Stepwise mutation of a minibinder against the DjlA N-terminal domain-containing protein of Spirosoma

The starting design is a helical minibinder of 94 residues that lays its first and third helices against a mostly helical surface of its target, a co-chaperone DjlA N-terminal domain-containing protein from Spirosoma. All structures and binding effects described here are computed, and none has been measured.

Target sequence, possibly a single domain of the protein: MAVQDLYMGLGALAYAVAKADGQLHSAESRAIRELLEAEPFGDVARCAFTLKEFHNDSPEEAYQFALRYFEANKRFLDRQRKFHFLRIAHTIADSHNDISDCERALLDRLKADLETL

Starting binder sequence: NAAKKEEIRSLLKLVMRMIREFMRSNIDPDYKERLKKLYQKLKKIYDDGDYDEDAEEEVQEVLAEFLEIFEEAREEKKRRRDDDDEEEEEEEEQ

Binder residues Leu14, Met18, Phe22, Phe66 and Phe70 cover a nonpolar strip formed by target Met8, Cys47, Leu51 and Phe54. Alongside it, binder Glu71 and Arg74 form salt bridges with target Arg33 and Glu53, respectively. Each step mutates the best design so far, called the reference, and is compared with it.

Step 1 combines p.Leu11Ile and p.Glu21Ile, and predicted affinity decreases sharply. In the reference, binder Leu11 grazes target Gln4 and Val44, while binder Glu21 rests on target Leu51. The variant cannot be placed reliably on the target, so no new contacts are available to explain the loss. The starting design remains the reference.

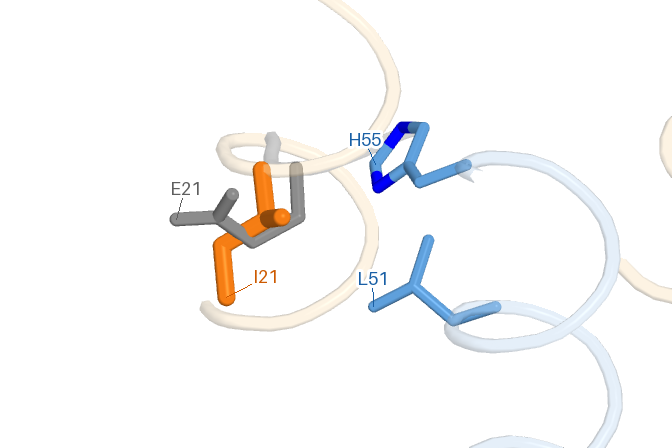
Mutation p.Glu21Ile beside target Leu51 and His55, with the old side chain gray, the new one orange and target residues blue. Here and below, any dashes link polar atoms that lie close in one sampled model; a bond that most other predictions lack is treated as absent in the text.

Step 2 introduces p.Glu56Tyr and p.Arg74Leu, and the modelled interface improves. Binder Arg74 bonded to target Thr50 and Glu53 but lay against the like-charged target Arg33. Leucine instead lies against target Glu53 and Phe54, and binder Glu71, Lys77 and Lys78 gain polar bonds to target Arg46, the Phe54 backbone and Ser26, respectively. Relief of repulsion may contribute, although an effect of binder Tyr56, which has no stable target contact, cannot be excluded. Both mutations are carried forward.

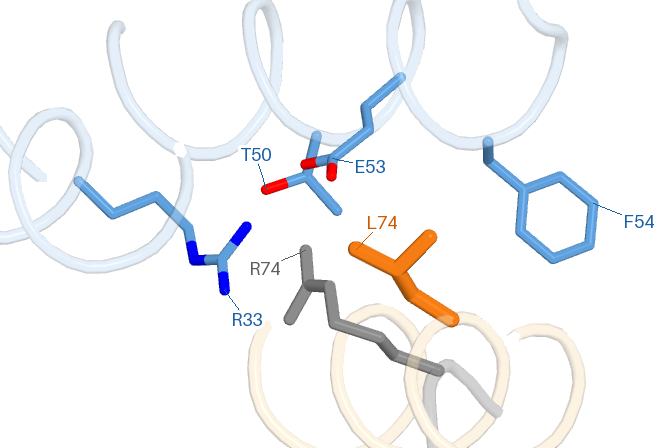
Mutation p.Arg74Leu with target Arg33, Thr50, Glu53 and Phe54.

With p.Leu14Ile and p.Met23Asp, step 3 is predicted to bind more weakly and is discarded. Binder residue 14 keeps target Met8 but exchanges the nonpolar target Val44 for Gln4 and Asp5, plausibly poorer partners for a hydrocarbon side chain. Binder position 23 stays off the interface.

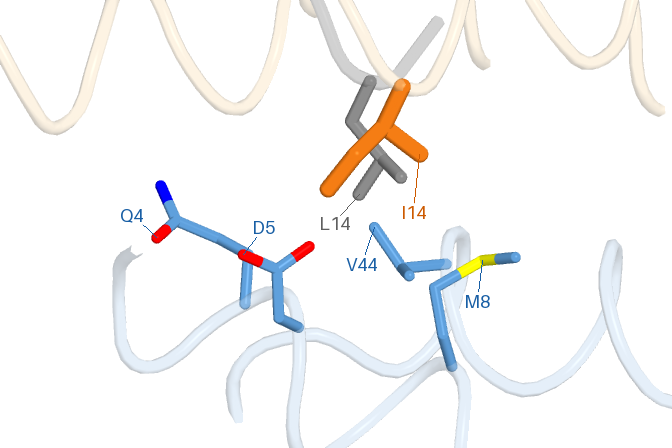
Mutation p.Leu14Ile among target Gln4, Asp5, Met8 and Val44.

Step 4, p.Glu7Lys with p.Leu11Val, is predicted to be very harmful. In the reference, binder Glu7 has a backbone hydrogen bond with target Gln4, which binder Leu11 also brushes. The variant has no dependable binding arrangement and is dropped. As in step 1, position 11 receives a β-branched residue, which may suit the helix less well than leucine.

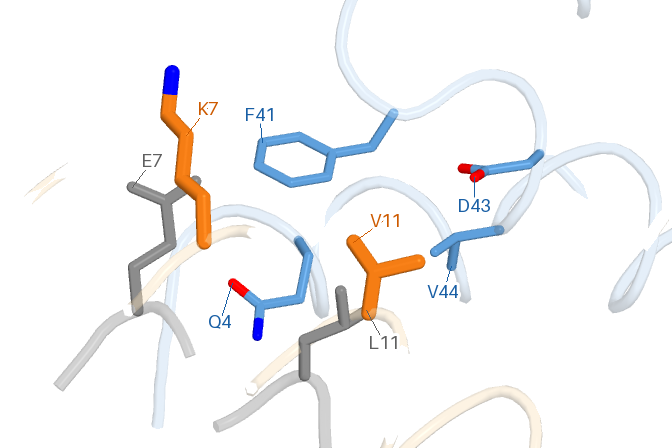
Mutations p.Glu7Lys and p.Leu11Val near target Gln4, Phe41, Asp43 and Val44.

In step 5, p.Ser25Gly alone decreases predicted affinity. Binder Ser25, in the loop after the first helix, lightly touches target Phe54 and His55, whereas glycine holds neither contact. That loss or a more flexible loop could be responsible, and serine stays.

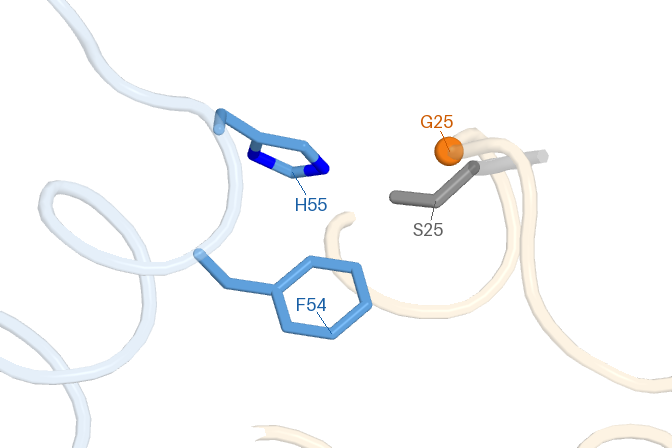
Mutation p.Ser25Gly beside target Phe54 and His55.

Step 6 pairs p.Leu67Ile with p.Ala73Glu, and the modelled interface deteriorates markedly. Binder residue 67 retains target Asp43 and Cys47 but loses Arg46. Binder Glu73 presses on target Phe54, which alanine only skimmed, and a carboxylate may be costly against that nonpolar ring. The two effects cannot be separated, and neither mutation is kept.

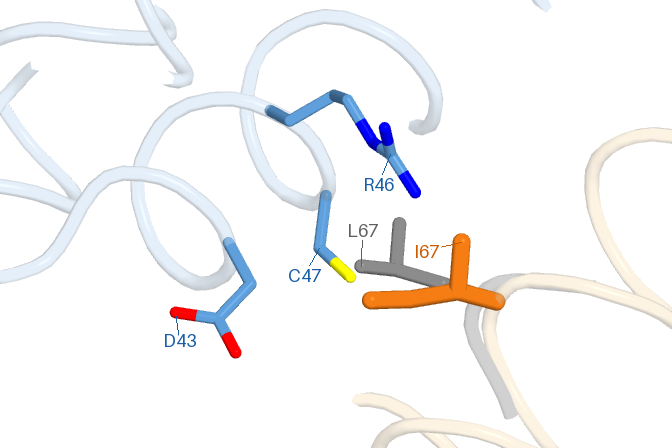
Mutation p.Leu67Ile with target Asp43, Arg46 and Cys47.

Step 7 makes p.Met18Gln and p.Tyr39Leu, and the variant is predicted to bind more tightly. Binder Gln18 keeps methionine's contact with target Cys47 but not with Met8, and binder position 39, in the second helix, engages the target in neither form. The contacts do not explain the gain. This variant becomes the reference.

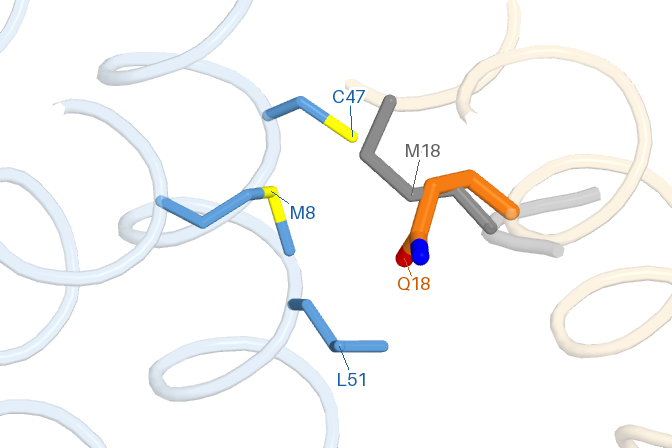
Mutation p.Met18Gln facing target Met8, Cys47 and Leu51.

The mutations of step 8, p.Ile27Val and p.Ala64Ser, are together predicted to be harmless but bring no gain. The shorter binder Val27 no longer reaches target Phe54, binder residue 64 still grazes target Asp43, and binder Leu11 settles onto target Gln4. The lost loop contact appears dispensable in this setting. The reference is unchanged.

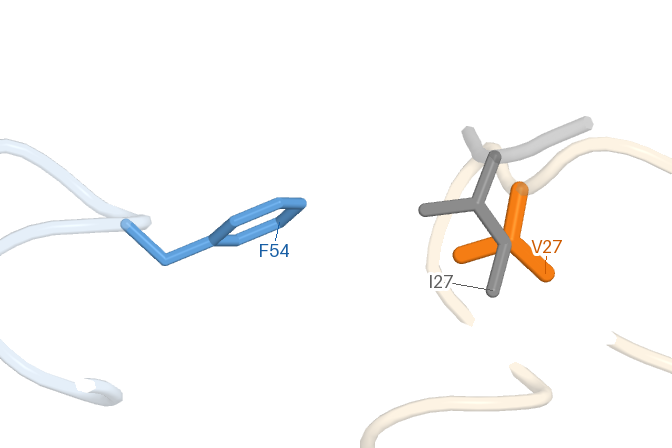
Mutation p.Ile27Val near target Phe54.

Step 9 brings p.Leu74Ile and p.Glu75Arg, with a large decrease in predicted affinity. Binder Ile74 meets target Glu53 and Phe54 as leucine does, but the reference's salt bridge from binder Glu75 to target Arg33 disappears. A positive charge near that arginine, or β-branching within the helix, may be to blame. Both mutations are rejected.

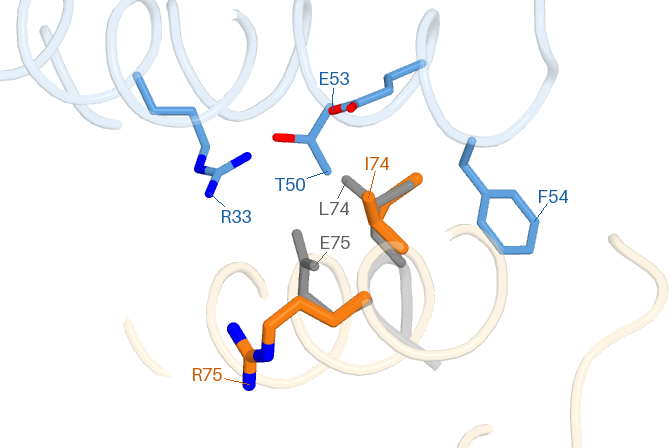
Mutations p.Leu74Ile and p.Glu75Arg with target Arg33, Thr50, Glu53 and Phe54.

In step 10, p.Phe22Leu and p.Asp82Ala increase predicted affinity and are both retained. Binder Leu22 takes over the contact with target Phe54, so an aromatic partner seems unnecessary, and binder position 82 remains clear of the target. The source of the gain is not evident. It comes despite loss of the bridge from binder Glu75 to target Arg33, suggesting that this loss alone does not account for step 9.

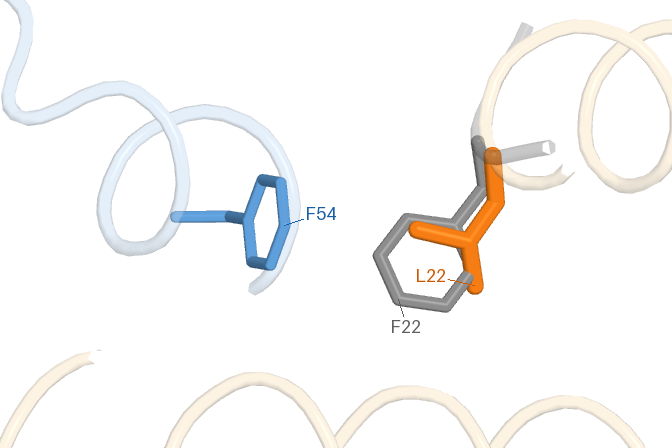
Mutation p.Phe22Leu beside target Phe54.

Step 11, p.Arg17Phe with p.Phe66Lys, is predicted to be harmful and is set aside. Binder residue 17 trades a glancing contact with target Tyr69 for packing against Met8. Binder Lys66 leans on target Cys47, which phenylalanine only brushed, while binder Phe70 loses target Thr50 and Phe54. A charge beside the nonpolar strip may outweigh the added packing.

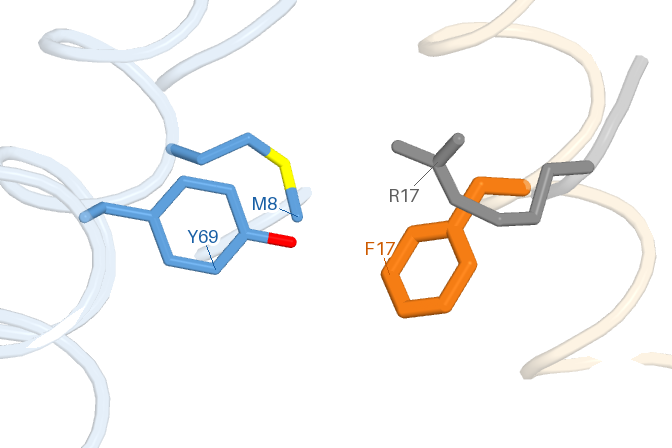
Mutation p.Arg17Phe with target Met8 and Tyr69.

Step 12 introduces p.Leu11Thr and p.Lys77Tyr, and the variant is predicted to bind far more weakly. Binder Lys77 in the reference both lies on target Phe54 and hydrogen-bonds to its backbone, while binder Leu11 sits lightly by target Gln4 and Val44. Once again a variant with β-branching at position 11 has no trustworthy placement, though again a second mutation shares the suspicion. The reference stands.

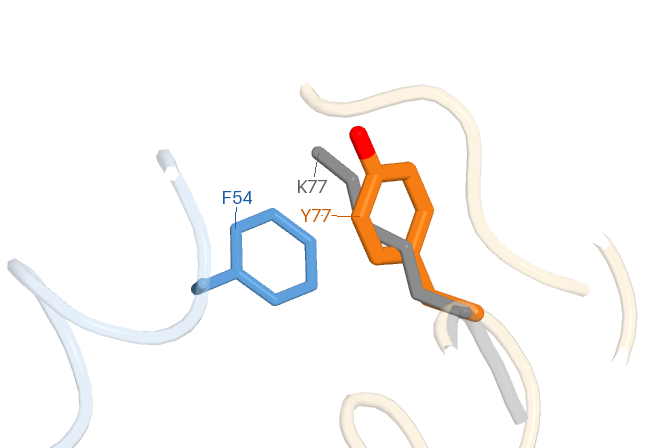
Mutation p.Lys77Tyr near target Phe54, with the variant superimposed on the reference pose.

With p.Leu14Phe and p.Ala73Pro in step 13, the modelled interface deteriorates severely. The original binder residues touch target Met8 and, faintly, Phe54, respectively, but the variant's position is too uncertain to assign contacts. Proline probably disturbs the third helix, and phenylalanine may crowd its site. Neither is adopted.

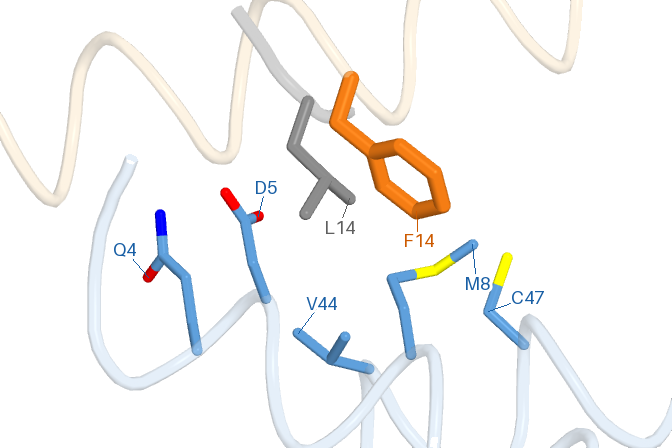
Mutation p.Leu14Phe among target Gln4, Asp5, Met8, Val44 and Cys47.

Step 14 combines p.Glu7Arg and p.Ser10Ile, and predicted affinity decreases steeply. Binder Glu7 had a backbone hydrogen bond with target Gln4 and lay against target Phe41, whereas arginine merely grazes Gln4. Binder Ile10 loses serine's faint contacts with target Ala2 and Gln4. The hold on the target's N-terminal end seems to loosen, and the pair is discarded.

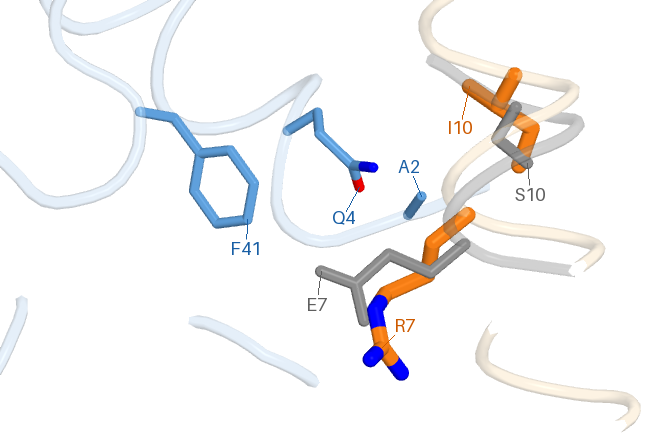
Mutations p.Glu7Arg and p.Ser10Ile near target Ala2, Gln4 and Phe41.

In step 15, p.Gln18Tyr and p.Glu71Tyr are predicted to be strongly harmful. Binder Tyr18 reaches beyond target Cys47 to Met8 and Leu51. Binder Tyr71 replaces salt bridges to target Arg33 and Arg46 with packing against Arg33 and Thr50 and a hydrogen bond to Arg46. The added contact apparently cannot offset lost charge pairing or excess bulk, and the reference is kept.

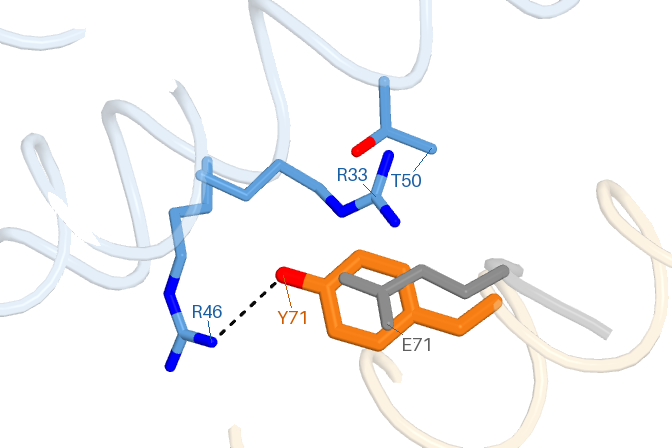
Mutation p.Glu71Tyr with target Arg33, Arg46 and Thr50.

Step 16, p.Ile8Ala, leaves predicted affinity essentially unchanged. Neither side chain makes lasting contact with the target, which fits a neutral result. The mutation is not carried forward.

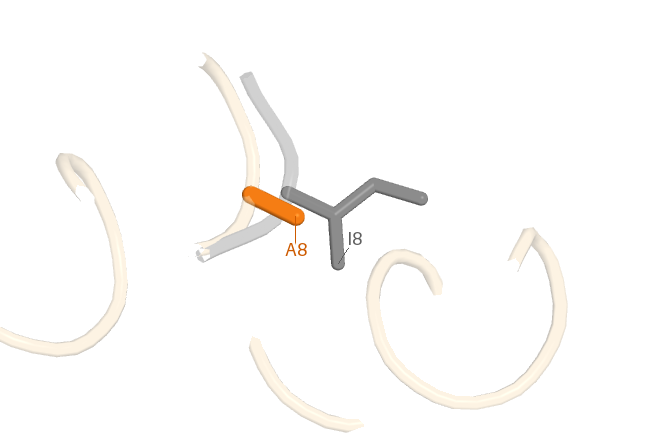
Mutation p.Ile8Ala, with no target residue near enough to be drawn.

Step 17 makes p.Leu22Tyr and p.Leu63Arg, giving a variant predicted to bind much more weakly. In the reference, binder Leu22 rests on target Phe54 and binder Leu63 on target Asp43. Although arginine could in principle pair with that aspartate, no reliable complex emerges, so the cause is unresolved. Both leucines stay.

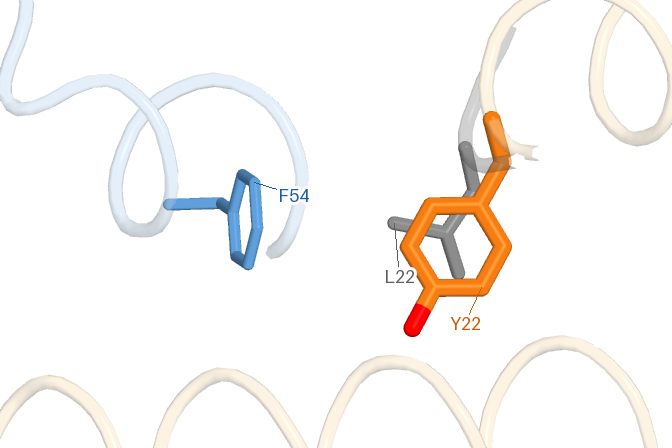
Mutation p.Leu22Tyr near target Phe54, with the variant superimposed on the reference pose.

Step 18 pairs p.Glu6Asp with p.Leu14Tyr, and the modelled interface deteriorates greatly. Binder Asp6 loses a marginal contact with target Met1, while binder Tyr14 keeps target Met8 and adds Cys47. Together with steps 3 and 13, this suggests a site fitted to leucine's size and shape, although position 14 never changes alone. The variant is dropped.

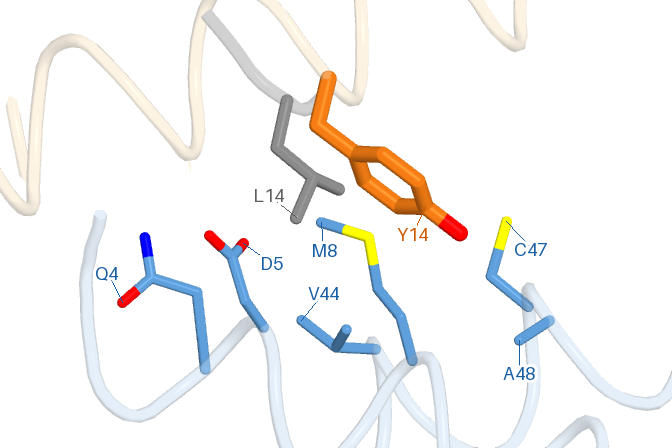
Mutation p.Leu14Tyr among target Gln4, Asp5, Met8, Val44, Cys47 and Ala48.

In step 19, p.Phe70Ala is predicted to be helpful and is kept. Binder Phe70 covered target Thr50, Leu51 and Phe54, whereas alanine only skims Thr50. In exchange, binder Gln18 gains target Leu51, binder Phe66 closes on target Cys47, and binder Glu21 hydrogen-bonds to target His55. The gain belongs to this single mutation, perhaps because removing the ring lets both helices seat more closely.

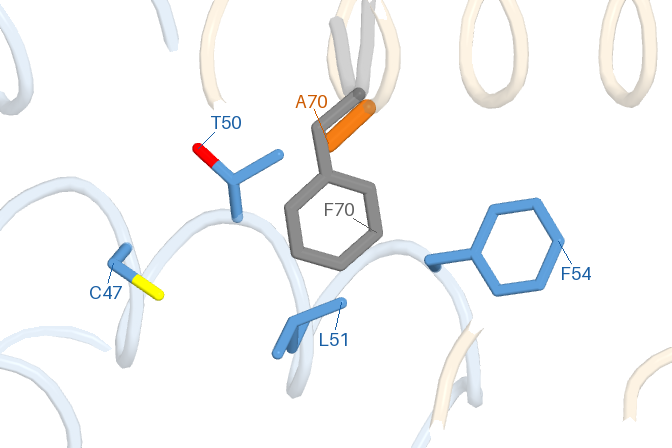
Mutation p.Phe70Ala with target Cys47, Thr50, Leu51 and Phe54.

The best design overall is that of step 19, which carries p.Met18Gln, p.Phe22Leu, p.Tyr39Leu, p.Glu56Tyr, p.Phe70Ala, p.Arg74Leu and p.Asp82Ala. It is predicted to bind far more tightly than the starting design, and its interface is modelled with confidence.

Final binder sequence: NAAKKEEIRSLLKLVMRQIRELMRSNIDPDYKERLKKLLQKLKKIYDDGDYDEDAYEEVQEVLAEFLEIAEEALEEKKRRRADDDEEEEEEEEQ

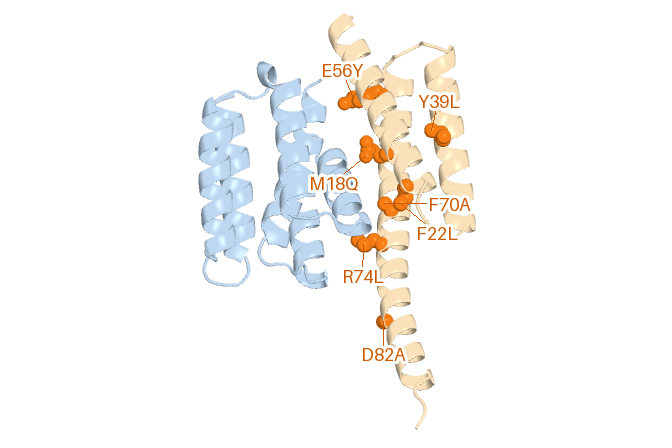
The whole final complex, with the target pale blue, the binder pale orange and side chains that differ from the start as orange spheres.

For this target, the predictions favor covering the nonpolar strip mostly with medium-sized, uncharged side chains. Binder Leu14 and Gln18 meet target Met8, binder Gln18 and Phe66 share target Cys47 and Leu51, and binder Leu22, Ser25 and Leu74 surround target Phe54. Binder Leu63 and Leu67 lie over target Asp43, and at binder position 70 a small alanine is preferred to phenylalanine. Around this core, the favored design holds target Gln4 with binder Glu7 and Leu11 and sets acidic binder Glu71 against target Arg33 and Arg46. Binder Glu21, Lys77 and Lys78 add hydrogen bonds to target His55, the Phe54 backbone and Ser26, respectively.

The predictions disfavor glycine at binder position 25. With less certainty, because the mutations come in pairs, they also argue against β-branched residues at binder positions 11, 14, 67 and 74, aromatic rings at 14, tyrosine at 18, 22 and 71, positive charge at 7, 63, 66 and 75, and glutamate or proline at 73. Overall, the modelled interface appears to benefit more from close fit and matched charges than from added bulk.